A protein surface that mixes charge with grease poses an awkward chemical problem: a binder must cover the nonpolar patches without stranding the polar groups between them. The site studied here, on a bacterial DUF3892 domain-containing protein, was such a surface. A helix presented basic, acidic and hydrophobic side chains close together, with strands and loops alongside, and the binder was a 121-residue nanobody. Structure-based predictions, rather than measurements, supplied every structure and binding effect described below.

Target sequence: MTEIEITGIRKDNGNHENPFEAISHYRWVQHGTDNGGISPRLKVVGWLDDGVKAYVERVRPRAYCYVNTSRNGTRFLQTEADATEQNNLLKLPEV

Starting nanobody: QVQLVESGGGLVQAGGSLRLSCAASGRISSSDLMGWFRQAPGKEREFVAVVSLSGGSTDYAHSVKGRFTISRDNAKNTVYLQMNSLKPEDTAVYYCAVDLISRLSSQWDYWGQGTQVTVSS

Folding the sequences together gives this model.
Amino acid sequence: MTEIEITGIRKDNGNHENPFEAISHYRWVQHGTDNGGISPRLKVVGWLDDGVKAYVERVRPRAYCYVNTSRNGTRFLQTEADATEQNNLLKLPEV
Amino acid sequence: QVQLVESGGGLVQAGGSLRLSCAASGRISSSDLMGWFRQAPGKEREFVAVVSLSGGSTDYAHSVKGRFTISRDNAKNTVYLQMNSLKPEDTAVYYCAVDLISRLSSQWDYWGQGTQVTVSS
């Protein structure tokens, strides 16, 4: 099972009605390895579509991500609805 | 293996338009990505735009959103970058790239040699 931790976000400096659309890139690390980096949103979305599990763990317990779609058709990662706000992707350090 | 051939670069005045093309040969699946990056002298290479095979999933750097449009011709395995309202800061070598989604990597898998775009004031 391939899992990645989302550890940071890069914003596009735009004005967005949906703040998740402002995230242009995610910083990630593959669980249990040195493999990681900063990748464009659509690339990371593609990994989740292929069955990669992604999570945020600013605090325990980790919050798993799913792919959501804005009304503009933009696909993005979001943590589960019942996850603590501390594990919201928008709370991650900016990179 | 995938080989990428870029074309369409050149010299244009500010406010003008150019259309870049990138023809891919080799096997690319519907989940793979094609995109454009650029590198100005003395700067790091930066993301510009990306499209999936579906043609409905695109993303852009904020600095080009509304001015640049990425599109794909699935029959020709070709991606285009329509660049409008060009500015001097768009001057760069533009690179086409392919990412095989099946690989978990921060790097893109194949790159073209680049095409120069120069925007004069």
């Amino acid at each position: 099972m391939t899992e990645i931790e989302i550890t940071g976000i890069r914003k596009d400096n735009g004005n967005h009605e949906n703040p998740f659309e402002a995230i242009s890139h995610y910083r990630w690390v593959q669980h249990g390895t040195d493999n990681g980096g900063i990748s464009p949103r659509l690339k990371v979305v593609g990994w989740l579509d292929d069955g990669v599990k992604a999570y945020v763990e600013r605090v325990r317990p980790r919050a798993y991500c799913y792919v959501n779609t804005s009304r503009n058709g933009t696909r993005f990662l979001q943590t589960e609805a019942d996850a603590t706000e501390q594990n919201n992707l928008l709370k991650l350090p900016e990179v | 293996q995938v080989q990428l051939v870029e074309s369409g670069g050149g010299l244009v005045q500010a406010g003008g338009s150019l259309r870049l093309s990138c023809a891919a040969s080799g096997r690319i699946s519907s989940s793979d990505l094609m995109g454009w990056f650029r590198q100005a002298p003395g700067k790091e290479r930066e993301f510009v735009a990306v499209v999936s095979l579906s043609g409905g999933s695109t993303d852009y750097a904020h600095s080009v959103k509304g001015r640049f449009t990425i599109s794909r011709d699935n029959a020709k395995n070709t991606v285009y970058l329509q660049m409008n309202s060009l500015k001097p800061e768009d001057t760069a070598v533009y690179y086409c790239a392919v990412d095989l989604i099946s690989r978990l990597s921060s790097q893109w898998d194949y790159w073209g040699q680049g095409t120069q775009v120069t925007v004069s004031s």

Residues were numbered sequentially along each chain, not by an antibody numbering scheme. In the starting model, the nanobody's CDR2 lay against target R41 and L42, CDR1 reached target K43, and CDR3 stretched from the helix to the neighboring strands. Each variant was built on the running best and compared with it.

## Variant 1: D99R

Binder D99, in CDR3, rested against target K43 and formed a salt bridge with it. Its replacement by arginine was predicted to weaken binding greatly, and the starting design remained the running best. The variant could not be placed reliably on the target. Putting a bulky cation where a small anion had paired with lysine probably turned attraction into repulsion.

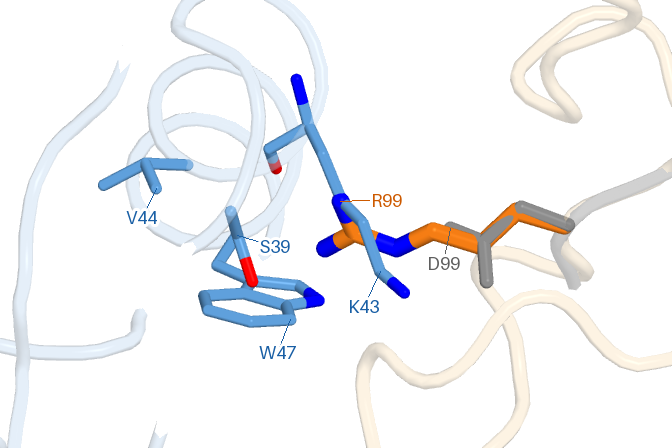
D99R overlaid on the earlier design's pose near target S39, K43, V44 and W47, with the old side chain gray, the new one orange and target residues blue. Here and below, any dashes link polar atoms that lie close in one sampled model; some don't hold up in repeat predictions, and the text doesn't count them.

## Variant 2: V50I

In CDR2, binder V50 leaned on target L42. Lengthening it to isoleucine was computed to be favorable, and V50I was carried forward. The new side chain kept the L42 contact and also reached target P40. One extra carbon likely covered more of this nonpolar patch while preserving the branched shape of valine.

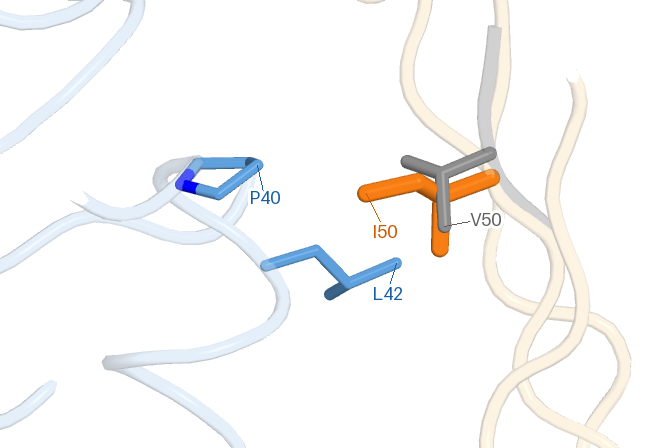
V50I beside target P40 and L42.

## Variant 3: L104M

Binder L104, in CDR3, nestled among target I4, W28, Q30 and W47, while its backbone hydrogen-bonded to target N35. With methionine there, the design was inferior by the score and was dropped.

M104 kept the backbone bond and most neighbors, trading target Q30 for T2 and V52; elsewhere, binder I50 lost touch with target P40. Longer reach did not mean a better fit, perhaps because compact, branched leucine filled this hydrophobic pocket more snugly than a flexible chain could.

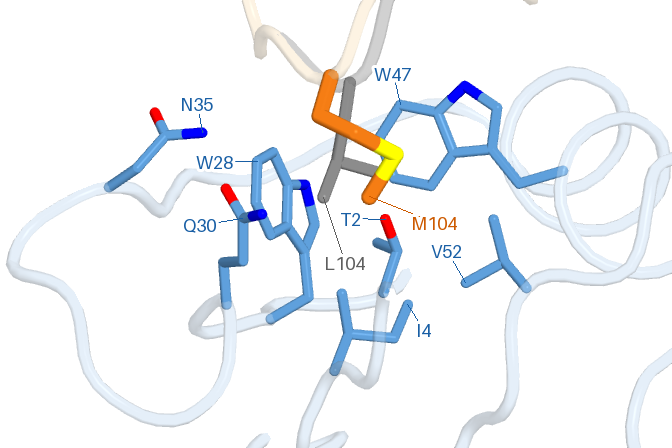
L104M among target T2, I4, W28, Q30, N35, W47 and V52.

## Variant 4: W108Y

In the running best, CDR3 residue W108 lay against target K43. Exchanging it for tyrosine was expected to hurt badly, so tryptophan stayed. No dependable binding arrangement emerged for the variant. The larger indole ring may have been needed to shelter the lysine or to brace CDR3, although the contacts could not distinguish these roles.

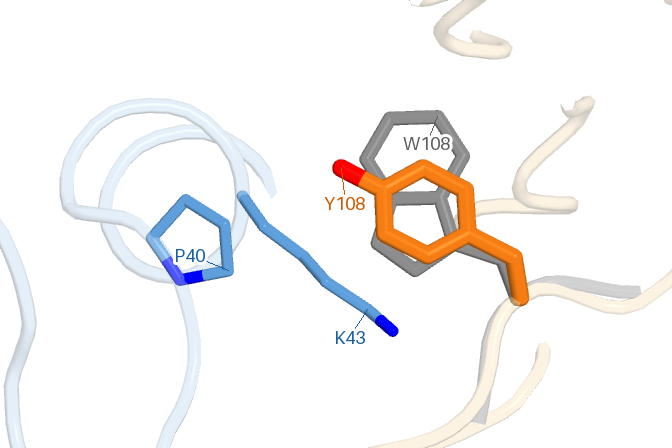
W108Y near target P40 and K43.

## Variant 5: L33G/S106Q

This variant combined L33G in CDR1, where leucine touched target K43, with S106Q in CDR3, where serine sat against target G37. Together they were predicted to diminish binding sharply, and neither was kept.

The position of the nanobody became uncertain. Glycine may have removed support from the lysine, or glutamine may have crowded a close approach to the target strand, but the paired test could not apportion the loss.

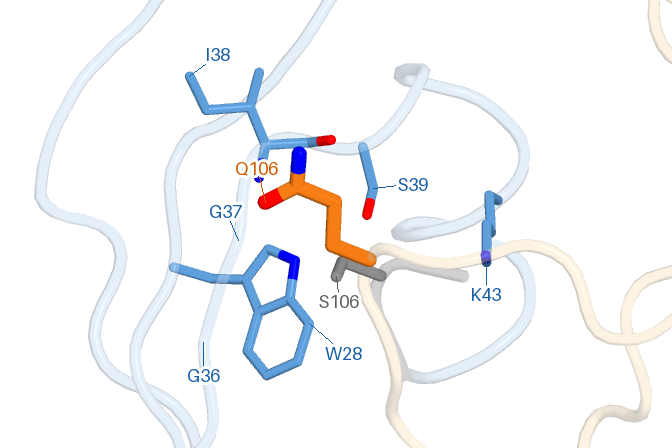
S106Q near target W28, G36, G37, I38, S39 and K43.

## Variant 6: S31K

Binder S31, in CDR1, had no persistent contact with the target. A lysine in its place was predicted to boost binding, and S31K joined the running best. K31 reached target D50 and formed a salt bridge. The gain plausibly came from a long, positive side chain spanning a gap that serine could not, to meet an acid at the edge of the site.

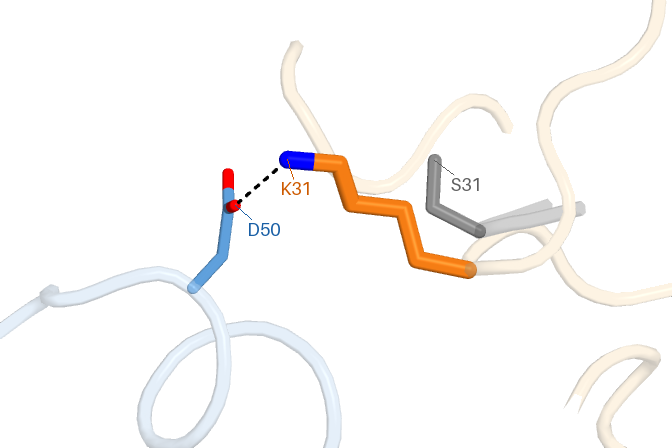
S31K with target D50.

## Variant 7: S57R/I101R

Arginines replaced both CDR2 residue S57, which touched target L42, and CDR3 residue I101, which by then lay against target G46, W47 and D50. The pair was superior by the score, and both substitutions were carried forward.

Binder R101 stayed against target G46, hydrogen-bonded to its backbone and formed a salt bridge with target D50. Binder R57 settled against target R75, bringing like charges close. Meanwhile, binder K31 lost its hold on D50, and binder H62, in the framework, lost contact with target N13. The chemistry at position 101 looked the more attractive, but this variant alone could not credit either arginine.

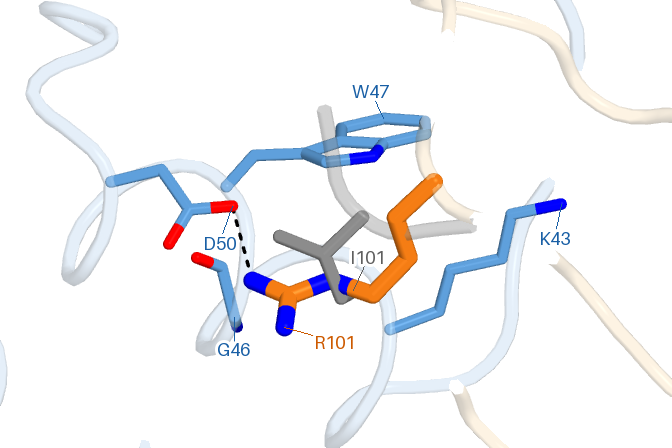
I101R beside target K43, G46, W47 and D50.

## Variant 8: D59Q

Binder D59, in CDR2, made a salt bridge with target R41 and touched target L42. Swapping the acid for neutral glutamine was predicted to strengthen binding, making this the new running best.

Q59 lay against both residues and hydrogen-bonded to the backbone of target S24, R41 and L42. Other contacts appeared too, pairing binder L33, I50 and H62 with target L42, P40 and N13, respectively. Glutamine is longer than aspartate and can donate as well as accept hydrogen bonds, so a well-placed backbone network apparently outweighed the lost charge pair.

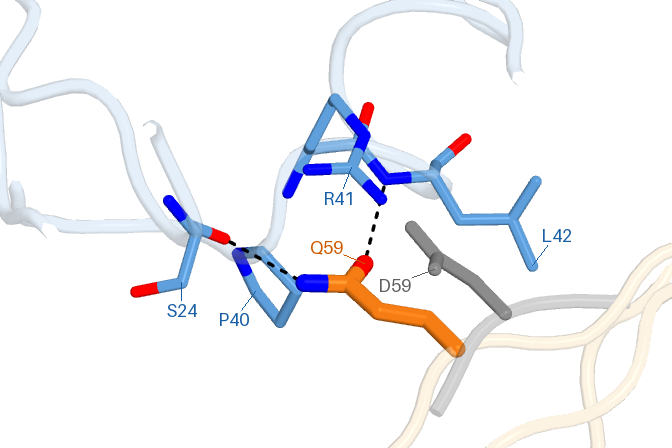
D59Q with target S24, P40, R41 and L42.

## Variant 9: R57S

Binder R57, which sat against the like-charged target R75, was returned to serine. Predicted binding was essentially unchanged, and the running best kept its arginine. S57 only grazed target L42. Since R57 was dispensable in this background, the earlier gain from S57R/I101R probably owed more to position 101.

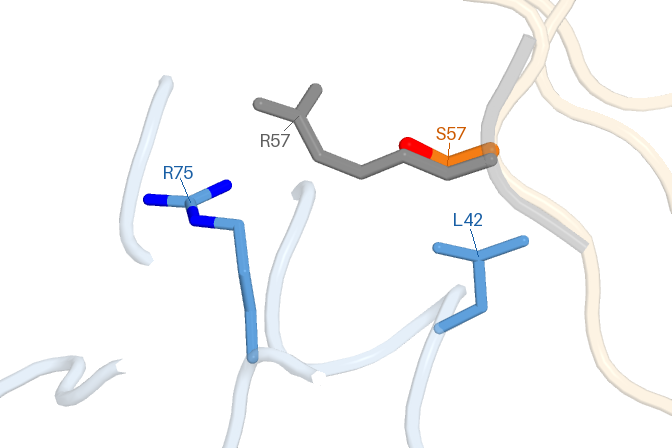
R57S near target L42 and R75.

## Variant 10: L33I/Q59N

Binder L33 now touched target L42 and K43, while binder Q59 bonded to the target backbone at S24, R41 and L42. Changing them to isoleucine and asparagine was computed to be strongly unfavorable, and both were left as they had been.

I33 retained only the K43 contact. N59 merely brushed target S24, P40, R41 and L42, without the hydrogen bonds. An amide one carbon shorter probably could not reach its partners, though the altered branching at position 33 may have shared the blame.

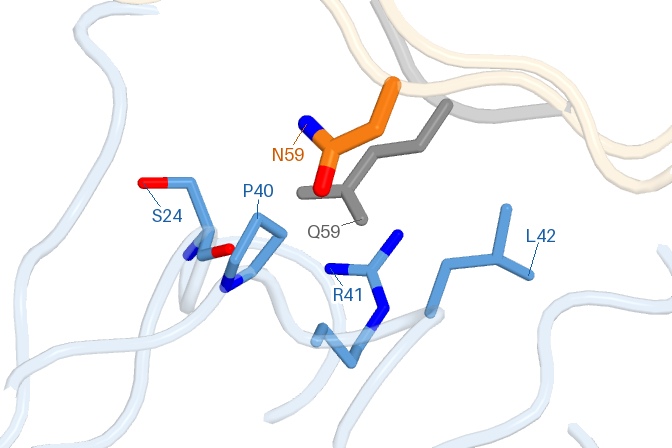
Q59N near target S24, P40, R41 and L42.

## Variant 11: R57S/L104R

Serine again replaced binder R57, next to target R75, while arginine replaced binder L104 in the pocket formed by target I4, W28, Q30 and W47. This combination was expected to hurt severely and was discarded.

The modelling gave no trustworthy complex. Because R57S alone had been neutral, L104R was the likely cause. Burying a large charged group among nonpolar residues is costly, and the result with methionine had already suggested a pocket particular about shape.

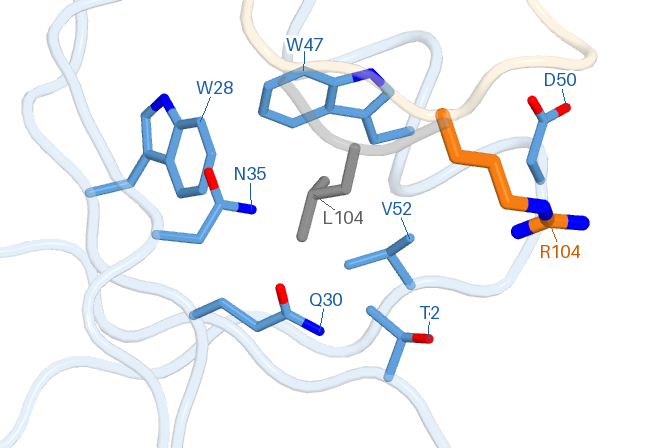
L104R overlaid on the earlier design's pose, among target T2, W28, Q30, N35, W47, D50 and V52.

## Variant 12: V51I

Binder V51, in CDR2, had only marginal contact with target L42. Isoleucine at this position was level with the running best by the score and was not adopted. I51 was just as peripheral. Unlike the same substitution at neighboring position 50, it apparently put its extra carbon where the target offered nothing to cover.

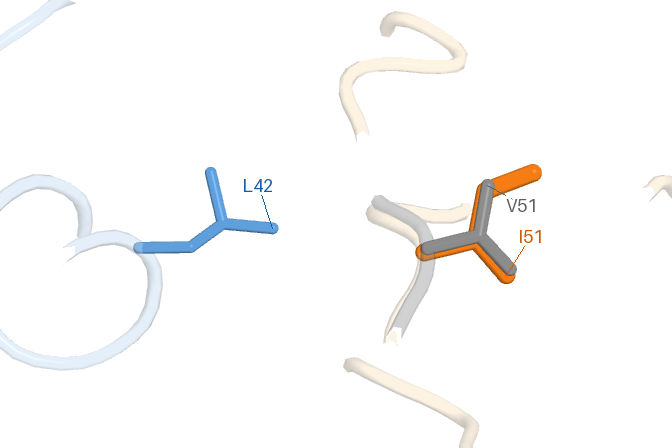
V51I with target L42.

## Variant 13: D99T/S106G

Two CDR3 residues changed together: D99, the salt-bridge partner of target K43, became threonine, and S106, which rested on target G37, became glycine. Binding was predicted to weaken, so the running best stood.

T99 still touched K43, with a hydrogen bond replacing the salt bridge, while G106 only skimmed target W28 and G36 through S39. Binder Q59 lost its bond to the target R41 backbone, and binder Q107 lost its backbone bond to K43. The missing charge, a looser loop or both could have been responsible.

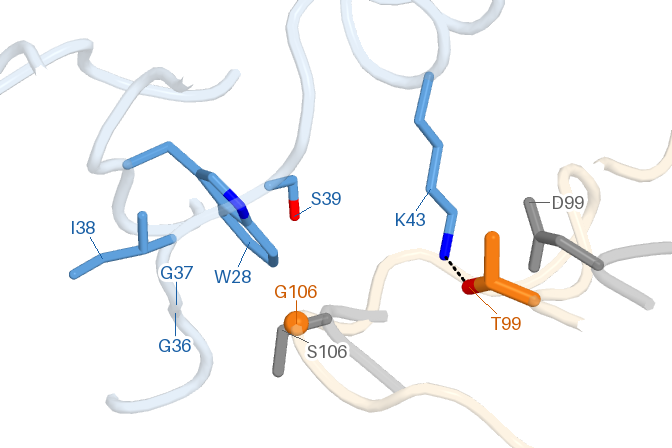
D99T/S106G near target W28, G36, G37, I38, S39 and K43.

## Variant 14: V51I/Q107D

V51I, at the fringe of target L42, was paired with Q107D in CDR3, where the backbone of glutamine hydrogen-bonded to target K43. The pair was expected neither to help nor to hurt, and was not retained.

I51 remained marginal, and D107 kept the same backbone bond without forming a salt bridge. Position 107 seemed to work through its main chain, so an acid placed there earned nothing merely by being near the lysine.

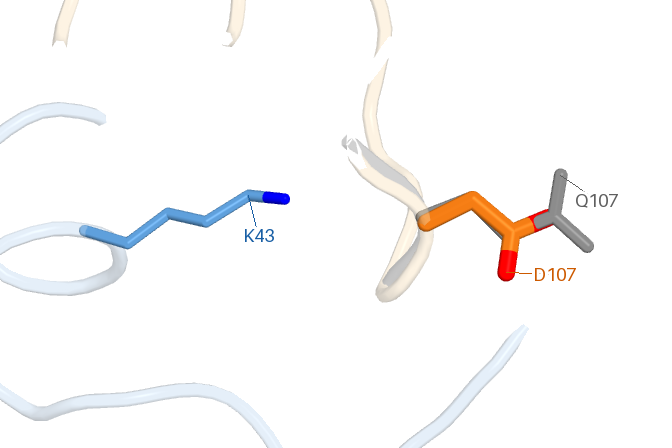
Q107D beside target K43.

## Variant 15: R57Y/R101Y

Tyrosines replaced binder R57, beside target R75, and binder R101, which bonded to the target G46 backbone and paired with target D50. The computed effect was neutral, leaving both arginines in the running best.

Y57 lay against target L42 and R75, while Y101 touched D50 without the earlier polar bonds. Ring contacts and relief of the like-charge pairing may have offset those losses, or the bonds may have been worth little.

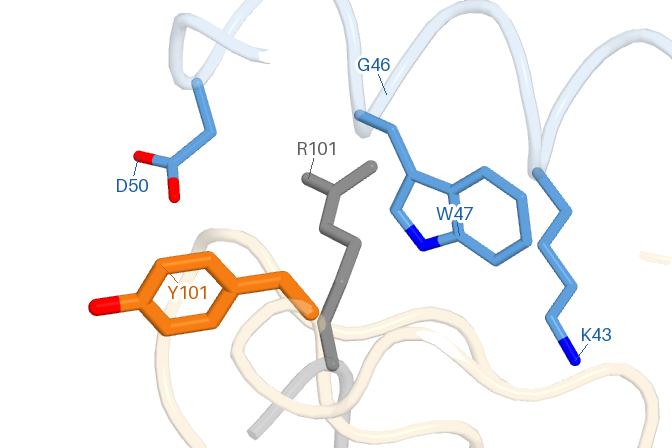
R101Y near target K43, G46, W47 and D50.

## Variant 16: R101H

Here binder R101, with its links to target G46 and D50, was changed alone, to histidine. No appreciable shift in binding was predicted, and arginine stayed.

H101 touched D50 but made neither the salt bridge nor the backbone bond, which argued that neither was essential. Arginine, tyrosine and histidine all carry polar groups and might suit this acidic edge better than isoleucine, but the contacts did not establish that explanation.

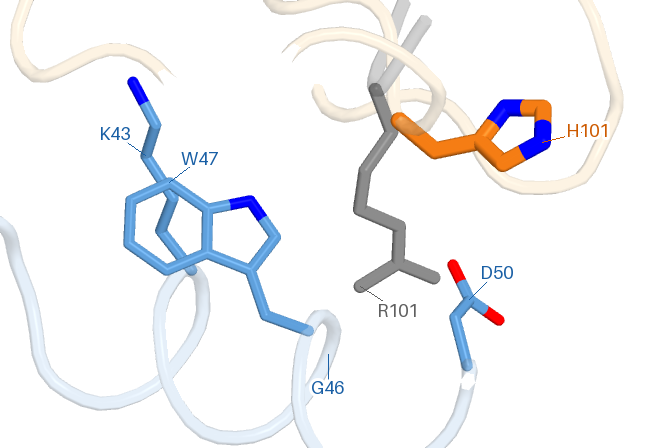
R101H near target K43, G46, W47 and D50.

## Variant 17: V51L

Binder V51, still at the margin of target L42, was changed to leucine. The variant was comparable to the running best by the score and was set aside. L51 scarcely met L42, and binder L33 lost its contact with that residue at no evident cost. As with isoleucine, extra bulk here seemed to find no useful target surface.

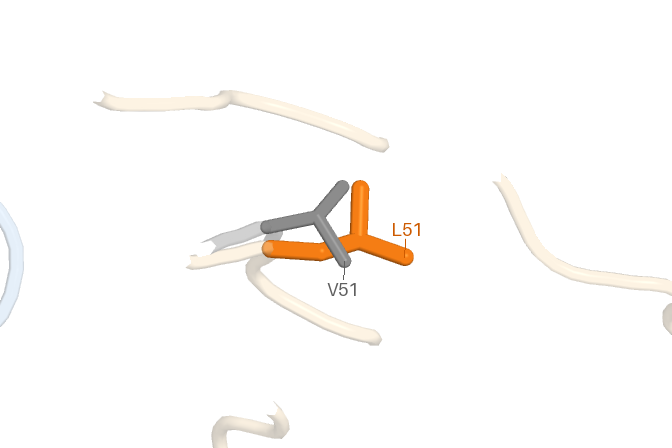
V51L, with no target residue near enough to be drawn.

## What the target wanted

The overall best design came from variant 8 and carried S31K/V50I/S57R/D59Q/I101R. It was predicted to bind far more strongly than the starting nanobody, with a confidently modelled interface in which binder K31 and R101 both formed salt bridges with target D50.

Final nanobody: QVQLVESGGGLVQAGGSLRLSCAASGRISSKDLMGWFRQAPGKEREFVAIVSLSGGRTQYAHSVKGRFTISRDNAKNTVYLQMNSLKPEDTAVYYCAVDLRSRLSSQWDYWGQGTQVTVSS

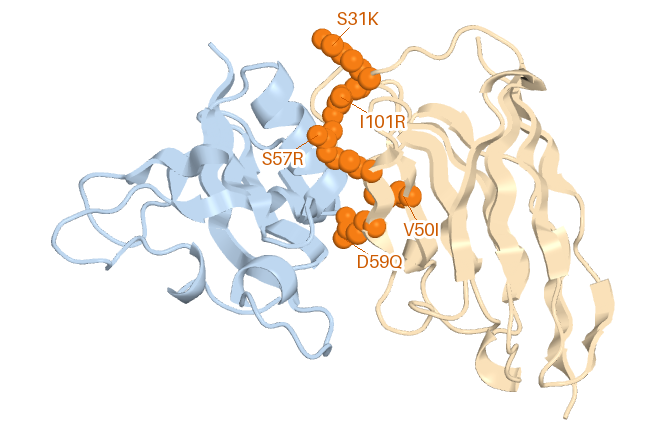
The whole final complex, with the target pale blue, the binder pale orange and side chains that differ from the start shown as orange spheres.

The predictions favored a binder organized around target K43, with aspartate at binder position 99, tryptophan at 108 and backbone hydrogen bonds from 105 and 107. They also favored leucine at binder position 104 for the pocket by target W28 and W47, isoleucine at 50 to cover target P40 and L42, and glutamine at 59 to reach the target backbone. Binder L33 and S106 appeared worth preserving, although each was changed only alongside another substitution.

Near target D50, the predictions favored lysine at binder position 31 and accepted arginine, histidine or tyrosine at 101. Binder positions 51 and 57, and the side chain at 107, were indifferent to the substitutions tried. The changes to avoid, by these predictions, were a positive charge at binder position 99, a flexible or charged replacement for L104, a smaller ring at 108 and probably a shorter amide at 59.